Side-chain changes in a nanobody designed against an archaeal PRC-barrel protein

The target was a PRC-barrel domain-containing protein from Archaeoglobi. Its modelled site spread over several strands, the neighbouring loops and a little helix, mixing apolar side chains with polar and charged ones.

Target sequence: MYVPARSLARKSVVLTDGTVVGTLYNITVDFKTGTIVNLLVKPENEIPDFKKEEGLYIIPFECVRSLKDFIVVDRRRVR

Starting nanobody (VHH) sequence: DVQLVESGGGLVQPGGSLRLSCAASGFTSGLYTMGWFRQAPGKEREFIGAILLVIPATYYAISERGRFTISRDNSKNTLYLQMNSLRPEDTAVYYCAAQDRLSGSLADESEYSYWGQGTLVTVSS

Modelled complex:
Amino acid sequence: MYVPARSLARKSVVLTDGTVVGTLYNITVDFKTGTIVNLLVKPENEIPDFKKEEGLYIIPFECVRSLKDFIVVDRRRVR
Amino acid sequence: DVQLVESGGGLVQPGGSLRLSCAASGFTSGLYTMGWFRQAPGKEREFIGAILLVIPATYYAISERGRFTISRDNSKNTLYLQMNSLRPEDTAVYYCAAQDRLSGSLADESEYSYWGQGTLVTVSS
Repeated sequence: MYVPARSLARKSVVLTDGTVVGTLYNITVDFKTGTIVNLLVKPENEIPDFKKEEGLYIIPFECVRSLKDFIVVDRRRVR
Repeated sequence: DVQLVESGGGLVQPGGSLRLSCAASGFTSGLYTMGWFRQAPGKEREFIGAILLVIPATYYAISERGRFTISRDNSKNTLYLQMNSLRPEDTAVYYCAAQDRLSGSLADESEYSYWGQGTLVTVSS
């Protein structure tokens, strides 16, 4: 079971090649383990690799390569 | 190195409120997460909650929802724990901790590289 964590920062999410994916909307955390599970991203471009639910990309945290000024995700790590 | 210093602990009556502070100094630009833990006498250390510094999102242990609030002063590298409706079972040493690497495990104390010395909170009549 997962609960959303509230994010106040609207960081841009990009692929490793620089393509803009969208804007971070929220993250989900497994409430039993306290482990970050997914990023919820508001799309700005169509990226077929990512699952979409209710208009948001569901990006596994394992895809995140960098969490600095930009959130960089590697689409090759999608399960 | 990063140094964490907790303050604001003390004696408070049941039902009272207290705000703890954690001042971070040193190479704080390398931190990803800051969190609060506590350890009551004779018990294991337990996770209270954490804030992700880059995407300021806050996560709390389920048992602490509604009474405790974690916040951050963006200008001071200071983390706060606001505790309301305190009970005698909240008596513990409260620790501030930080992660200096990208980790998805917010509640796993082994993922926290830096720890303060703790501040004692006593809830008693």

The structures were all predicted, and every verdict on binding was computed from their interfaces rather than measured. Residues are numbered sequentially along each chain, not by an antibody scheme. In each round, changes were made to the current lead, the best design so far, and judged against it.

The first round, Y59F, was predicted to enhance affinity. The starting design had no reliable placement on the target, whereas Phe59, in the binder's CDR2, lay against target Val29. The change removed only a hydroxyl, so a wholly apolar ring probably suited this surface better. The variant became the current lead.

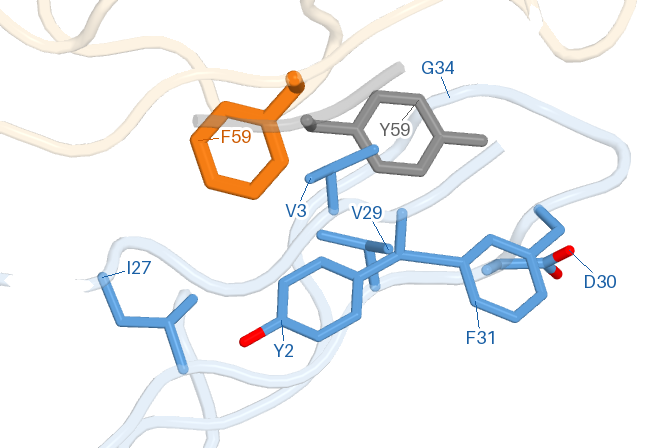
Y59F near target Ile27, Val29, Phe31 and Gly34, with the old side chain in gray, the new one in orange and target residues in blue. These views use one predicted model apiece and draw its polar contacts as dashes; the text follows the consensus of the predictions, so the two can differ.

Carrying L52F, the binder was impaired in predicted binding, and the change was dropped. Leu52 in CDR2 had rested on target Ile36, but with phenylalanine the complex became uncertain. The ring may have been too bulky for that space.

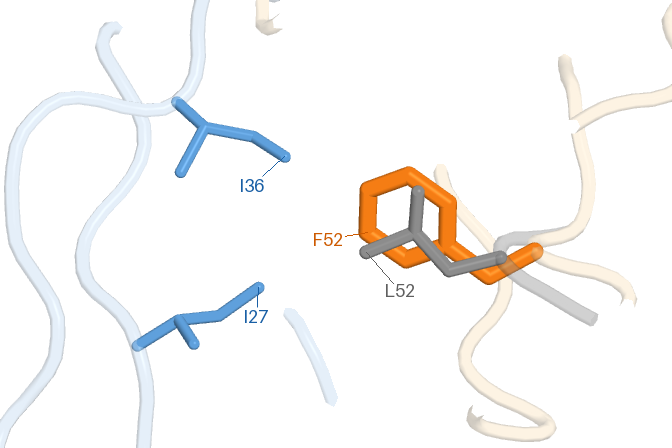
L52F beside target Ile27 and Ile36.

L52F+V54D left the modelled hold looser than the current lead's. Binder Leu52 had met target Ile36, and binder Val54 had touched target Leu67 and Lys68; the variant could not be placed reliably. Aspartate did not rescue L52F despite the nearby lysine, though its own effect remained unclear.

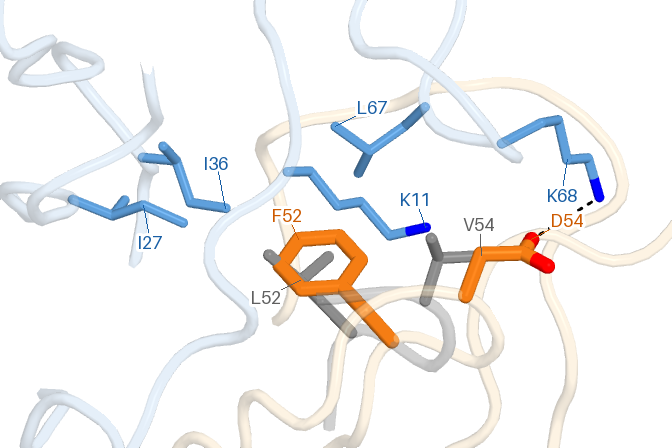
L52F+V54D with target Lys11, Ile36, Leu67 and Lys68.

L52N+L102I was predicted to reduce affinity sharply. In the current lead, binder Leu52 covered target Ile36, while CDR3 Leu102 nestled among target Phe61, Val64, Arg65 and Leu67. No dependable pose remained. Either a polar amide against an apolar surface or altered branching at 102 could have been responsible.

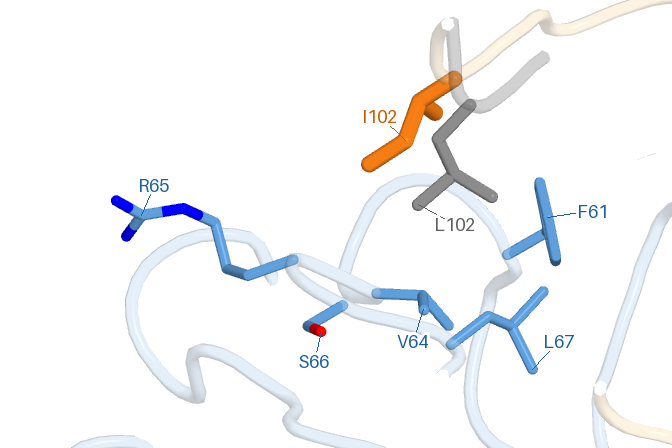
L102I laid onto the earlier design's pose, near target Phe61, Val64, Arg65 and Leu67.

With V54L+L106V, computed binding was poorer. Binder Val54 had leaned on target Leu67 and Lys68, and CDR3 Leu106 had contacted target Ile36 while making a main-chain hydrogen bond to target Gly34. The variant's placement was doubtful. Both changes kept the apolar chemistry, suggesting a problem of size, with too much at 54 or too little at 106.

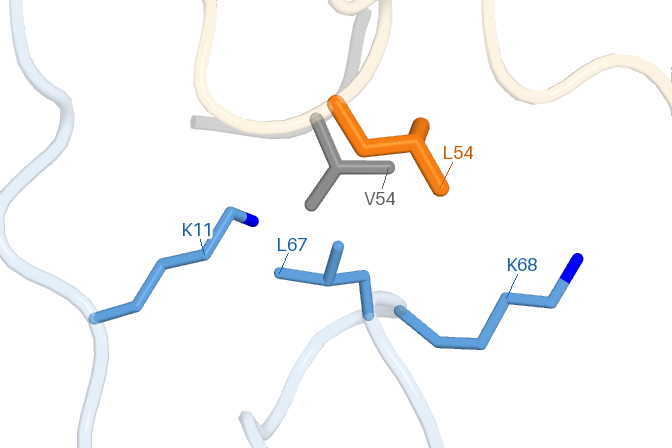
V54L near target Lys11, Leu67 and Lys68.

Y32M+L102F made the predicted grip far looser. Tyr32 in CDR1 had lain across target Leu67 and Lys68, adjoining the patch occupied by binder Leu102, and no credible complex emerged once both were replaced. Losing a ring in one place or crowding one into the other might have explained it.

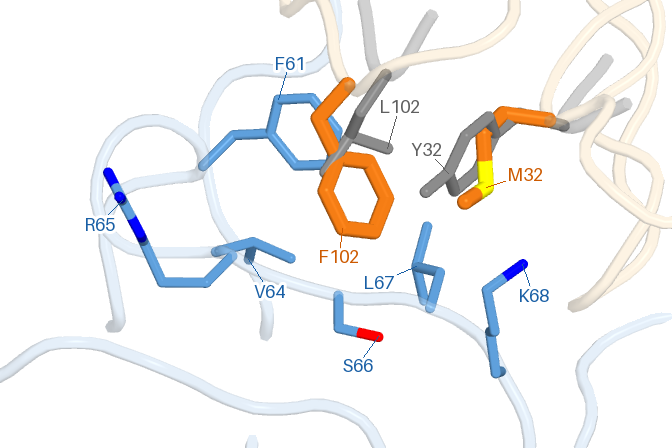
Y32M+L102F with target Phe61, Val64, Leu67 and Lys68.

The prediction for T58S+S105D was a large loss of affinity. Binder Thr58 had only grazed target Val3, as binder Ser105 had target Gly34 and Thr35, yet the variant lacked a settled pose. Such light contacts did not explain so large an effect.

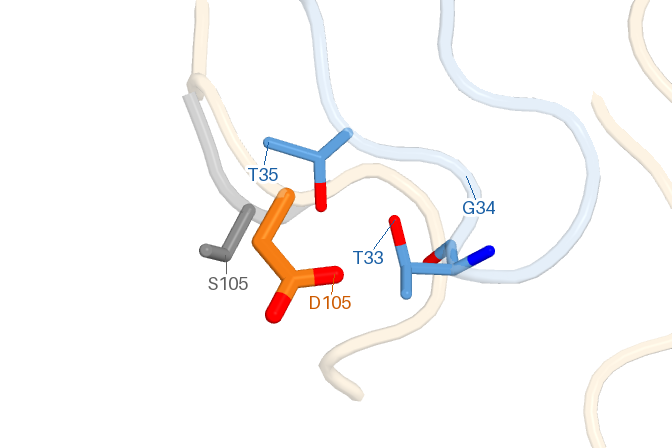
S105D beside target Thr33, Gly34 and Thr35.

Bearing L102T alone, the binder was expected to bind less well than the current lead. Leucine had spanned the target patch from Phe61 to Leu67, whereas threonine gave no trustworthy arrangement. Being shorter and partly polar, it was probably a poor cover for those mostly hydrophobic residues.

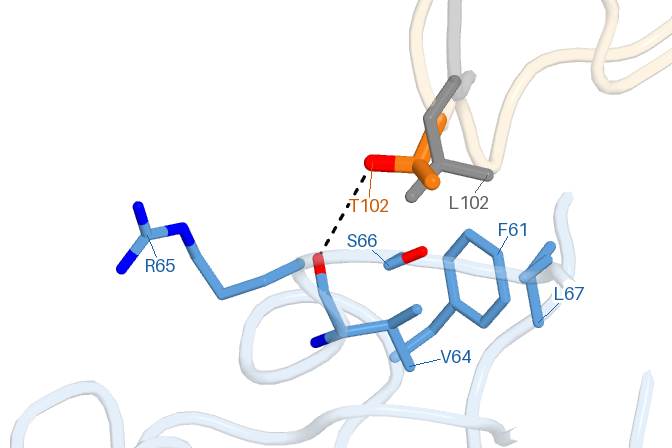
L102T facing target Phe61, Val64, Arg65 and Leu67.

G104F greatly loosened the computed hold, so the current lead still carried only Y59F. The backbone of CDR3 Gly104 had been hydrogen-bonded to that of target Ile36, and with phenylalanine the binder's position became uncertain. So close an approach of the main chains likely left no room for a ring.

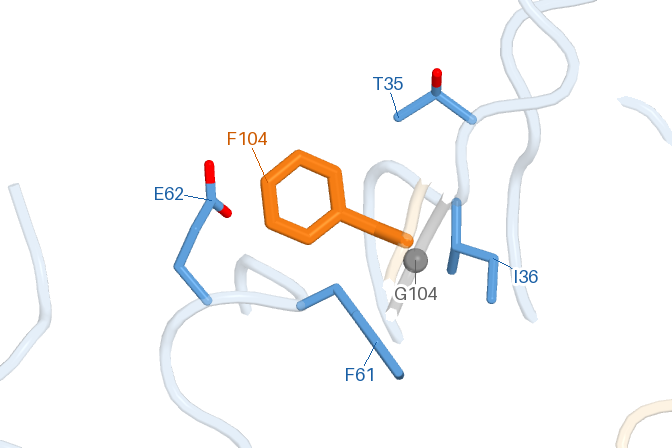
G104F near target Thr35, Ile36, Phe61 and Glu62.

V54G came out as affinity-enhancing in the prediction and was carried forward. Valine's packing against target Leu67 and Lys68 gave way to a hydrogen bond from the Gly54 backbone to target Lys11. Binder Leu31 also gained a backbone hydrogen bond to target Lys68, and binder Leu52 reached target Leu67, although binder Ile55 lost its main-chain bond with target Ala9. Having no side chain at 54 perhaps let CDR2 settle in a way that valine, leucine and aspartate did not.

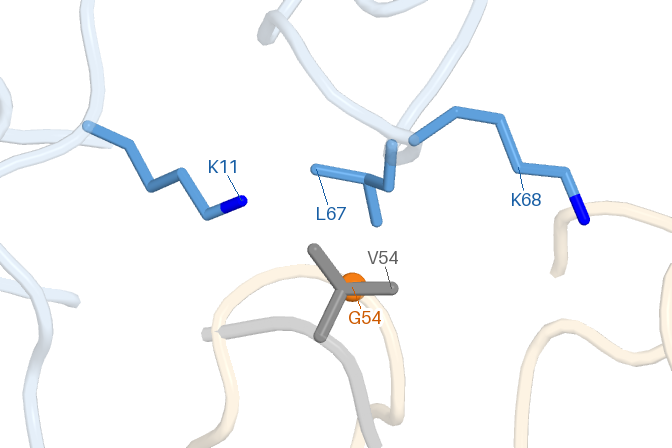
V54G with target Lys11, Leu67 and Lys68.

Carrying G30R+L106R, the binder was severely impaired in predicted binding. Gly30 in CDR1 had brushed target Lys68, while binder Leu106 had engaged target Gly34 and Ile36. The variant had no convincing pose. Repulsion from the lysine and a charge forced against the isoleucine were both plausible causes, which this round could not separate.

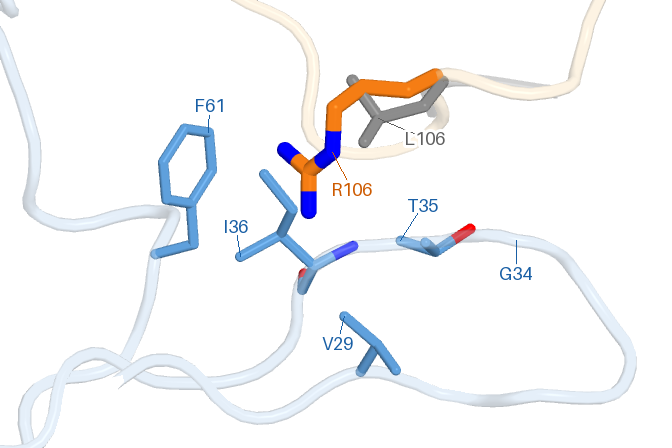
L106R laid onto the earlier design's pose, near target Val29, Gly34, Ile36 and Phe61.

P56G left the modelled hold about as it was and was not kept. Pro56 in CDR2 had skimmed target Ser7, Leu8 and Ala9, and glycine made no consistent contact. Binder Ile55 regained its main-chain bond with target Ala9 and met target Ile27, but binder Phe59 came away from target Ile36. The gains and losses may have cancelled.

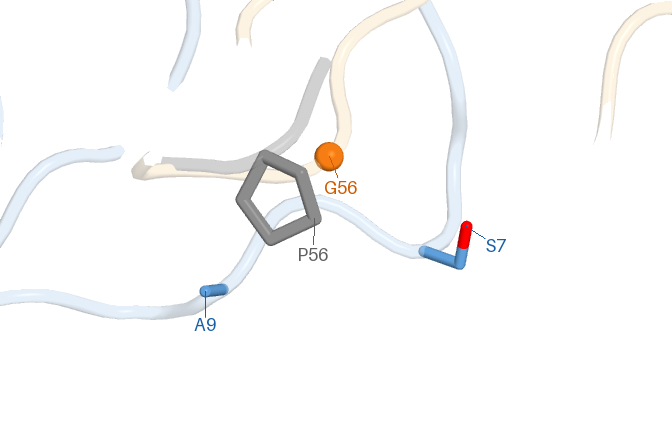
P56G beside target Ser7 and Ala9.

L52I+G104A was computed to raise affinity, and both changes entered the current lead. Binder Ile52 stayed on target Ile36 but gave up leucine's contact with target Leu67. Binder Ala104 preserved the main-chain bond to target Ile36 and added packing against target Phe61. Elsewhere, binder Ile55 picked up target Ile27, and binder Phe59 left target Ile36. A methyl at 104 plausibly filled a gap too small for a ring, though neither change was tested alone.

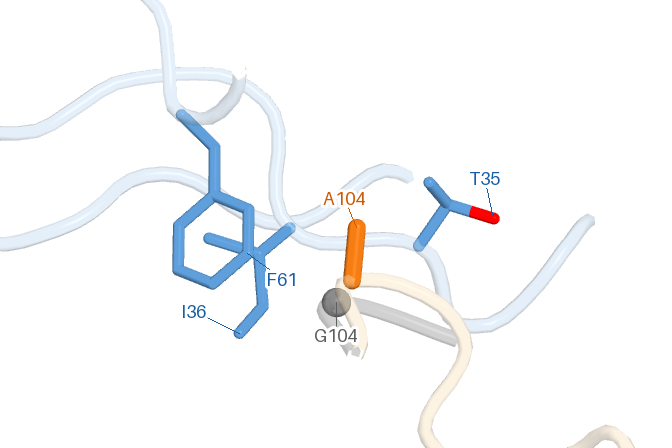
G104A with target Thr35, Ile36 and Phe61.

With F59N, predicted binding was much poorer. Binder Phe59 had covered target Ile27 and Val29, whereas asparagine found no lasting partner. The nanobody shifted, and the backbones of its Ser29 and Leu31 lost their hydrogen bonds to target Lys68. The ring therefore seemed to help position the whole binder, CDR1 included.

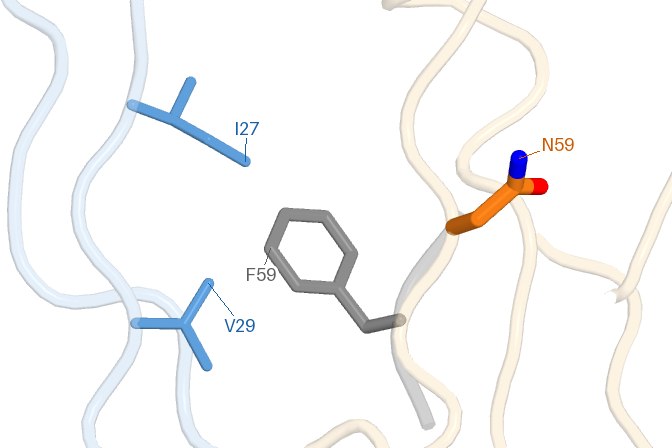
F59N near target Ile27 and Val29.

P56G+S105K tightened the predicted hold, and the pair was kept. Binder Pro56 had by then no steady contact, and glycine just reached target Ser7. Binder Lys105 touched target Gly34 and Thr35 as lightly as serine had, while binder Ile55 gained packing against target Ile71. The earlier neutral result for P56G might point to the lysine, but it came from a different lead, so the credit stayed with the pair.

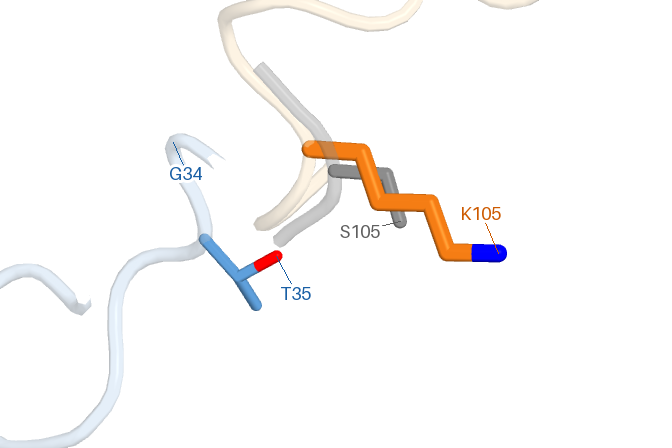
S105K beside target Gly34 and Thr35.

S29T+S103V was strongly affinity-reducing in the prediction. Binder Thr29 retained serine's backbone hydrogen bond to target Lys68, and binder Val103, like the serine before it, only grazed target Ile36 and Phe61. Farther off, binder Tyr32 gained target Ser66, but binder Ile55 lost target Ile71 and binder Phe59 lost target Phe31 and Gly34. The local contacts offered no explanation; added beta-branching may have altered how the loops sat.

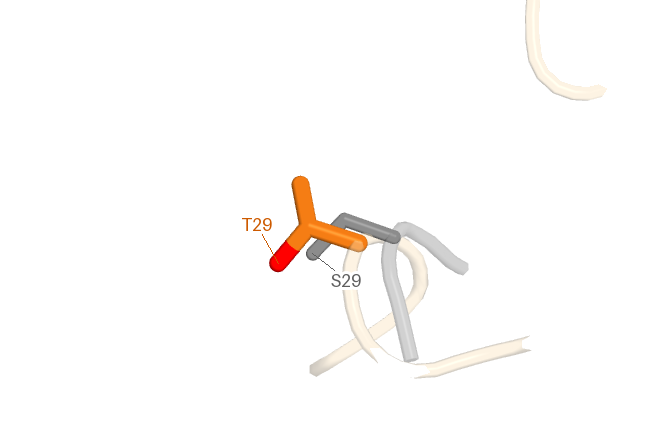
S29T, with no target residue close enough to be drawn.

Carrying I52M, the binder was weaker in computed binding, and the current lead stood. Methionine contacted target Ile36 as isoleucine had, but the surroundings rearranged. Binder Phe59 traded target Phe31 and Gly34 for target Pro4 and Ile27, binder Ile55 lost target Ile27, and binder Phe47 met target Tyr2. The longer, more flexible side chain may have supported its neighbours less well.

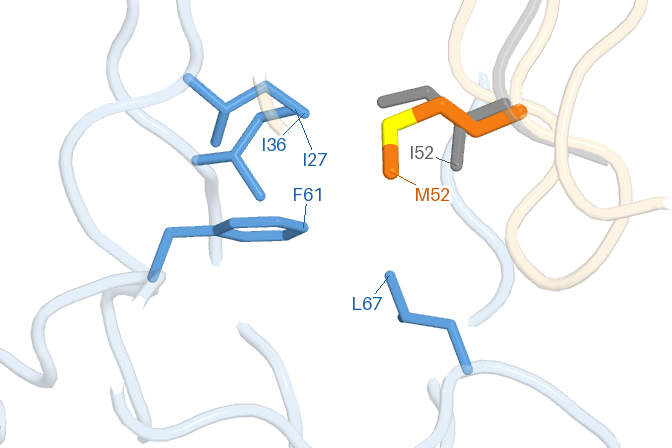
I52M among target Ile27, Ile36, Phe61 and Leu67.

The best design overall carried L52I+V54G+P56G+Y59F+G104A+S105K. It ranked far above the start in predicted binding, and its interface was modelled with confidence.

Final sequence: DVQLVESGGGLVQPGGSLRLSCAASGFTSGLYTMGWFRQAPGKEREFIGAIILGIGATFYAISERGRFTISRDNSKNTLYLQMNSLRPEDTAVYYCAAQDRLSAKLADESEYSYWGQGTLVTVSS

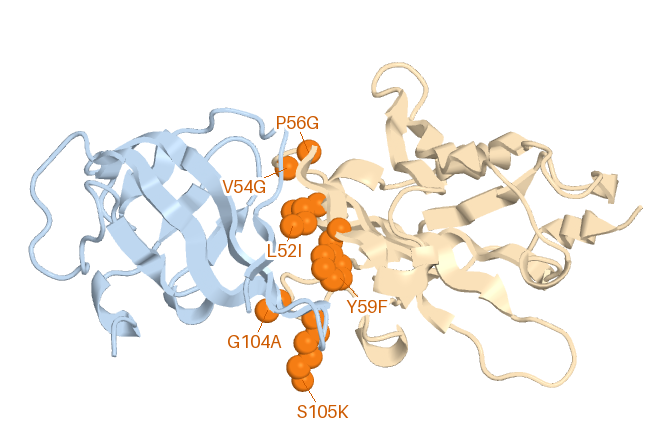
The whole final complex, with the target in pale blue, the binder in pale orange and the side chains that differ from the start as orange spheres.

Taken together, the predictions favored well-sized apolar side chains backed by main-chain hydrogen bonds. In CDR2, that meant phenylalanine at 59 against target Val29, Phe31 and Gly34, and isoleucine or leucine at 52 on target Ile36. Glycine was preferred at 54, where its backbone bonded to target Lys11. Binder Ile55, never varied, lay among target Leu8, Leu24, Ile27 and Ile71 and bonded to the backbone of target Ala9, while framework Ile62 met target Phe31.

In CDR3, the favored arrangement placed Leu102 on the target patch between Phe61 and Leu67, a small residue at 104 against the backbone of target Ile36, and Leu106 beside target Gly34 and Ile36. In CDR1, Tyr32 covered target Leu67 and Lys68, and the backbones of binder Ser29 and Leu31 held that same lysine. Binder Gly56 and Lys105 were favored together despite making little contact.

The predictions argued against polar groups at binder positions 59 and 102, phenylalanine at 52 or 104, and methionine at 52. Arginine at 30 or 106, aspartate at 105 and beta-branching at 29 or 103 also looked best avoided, although each was seen only alongside another change.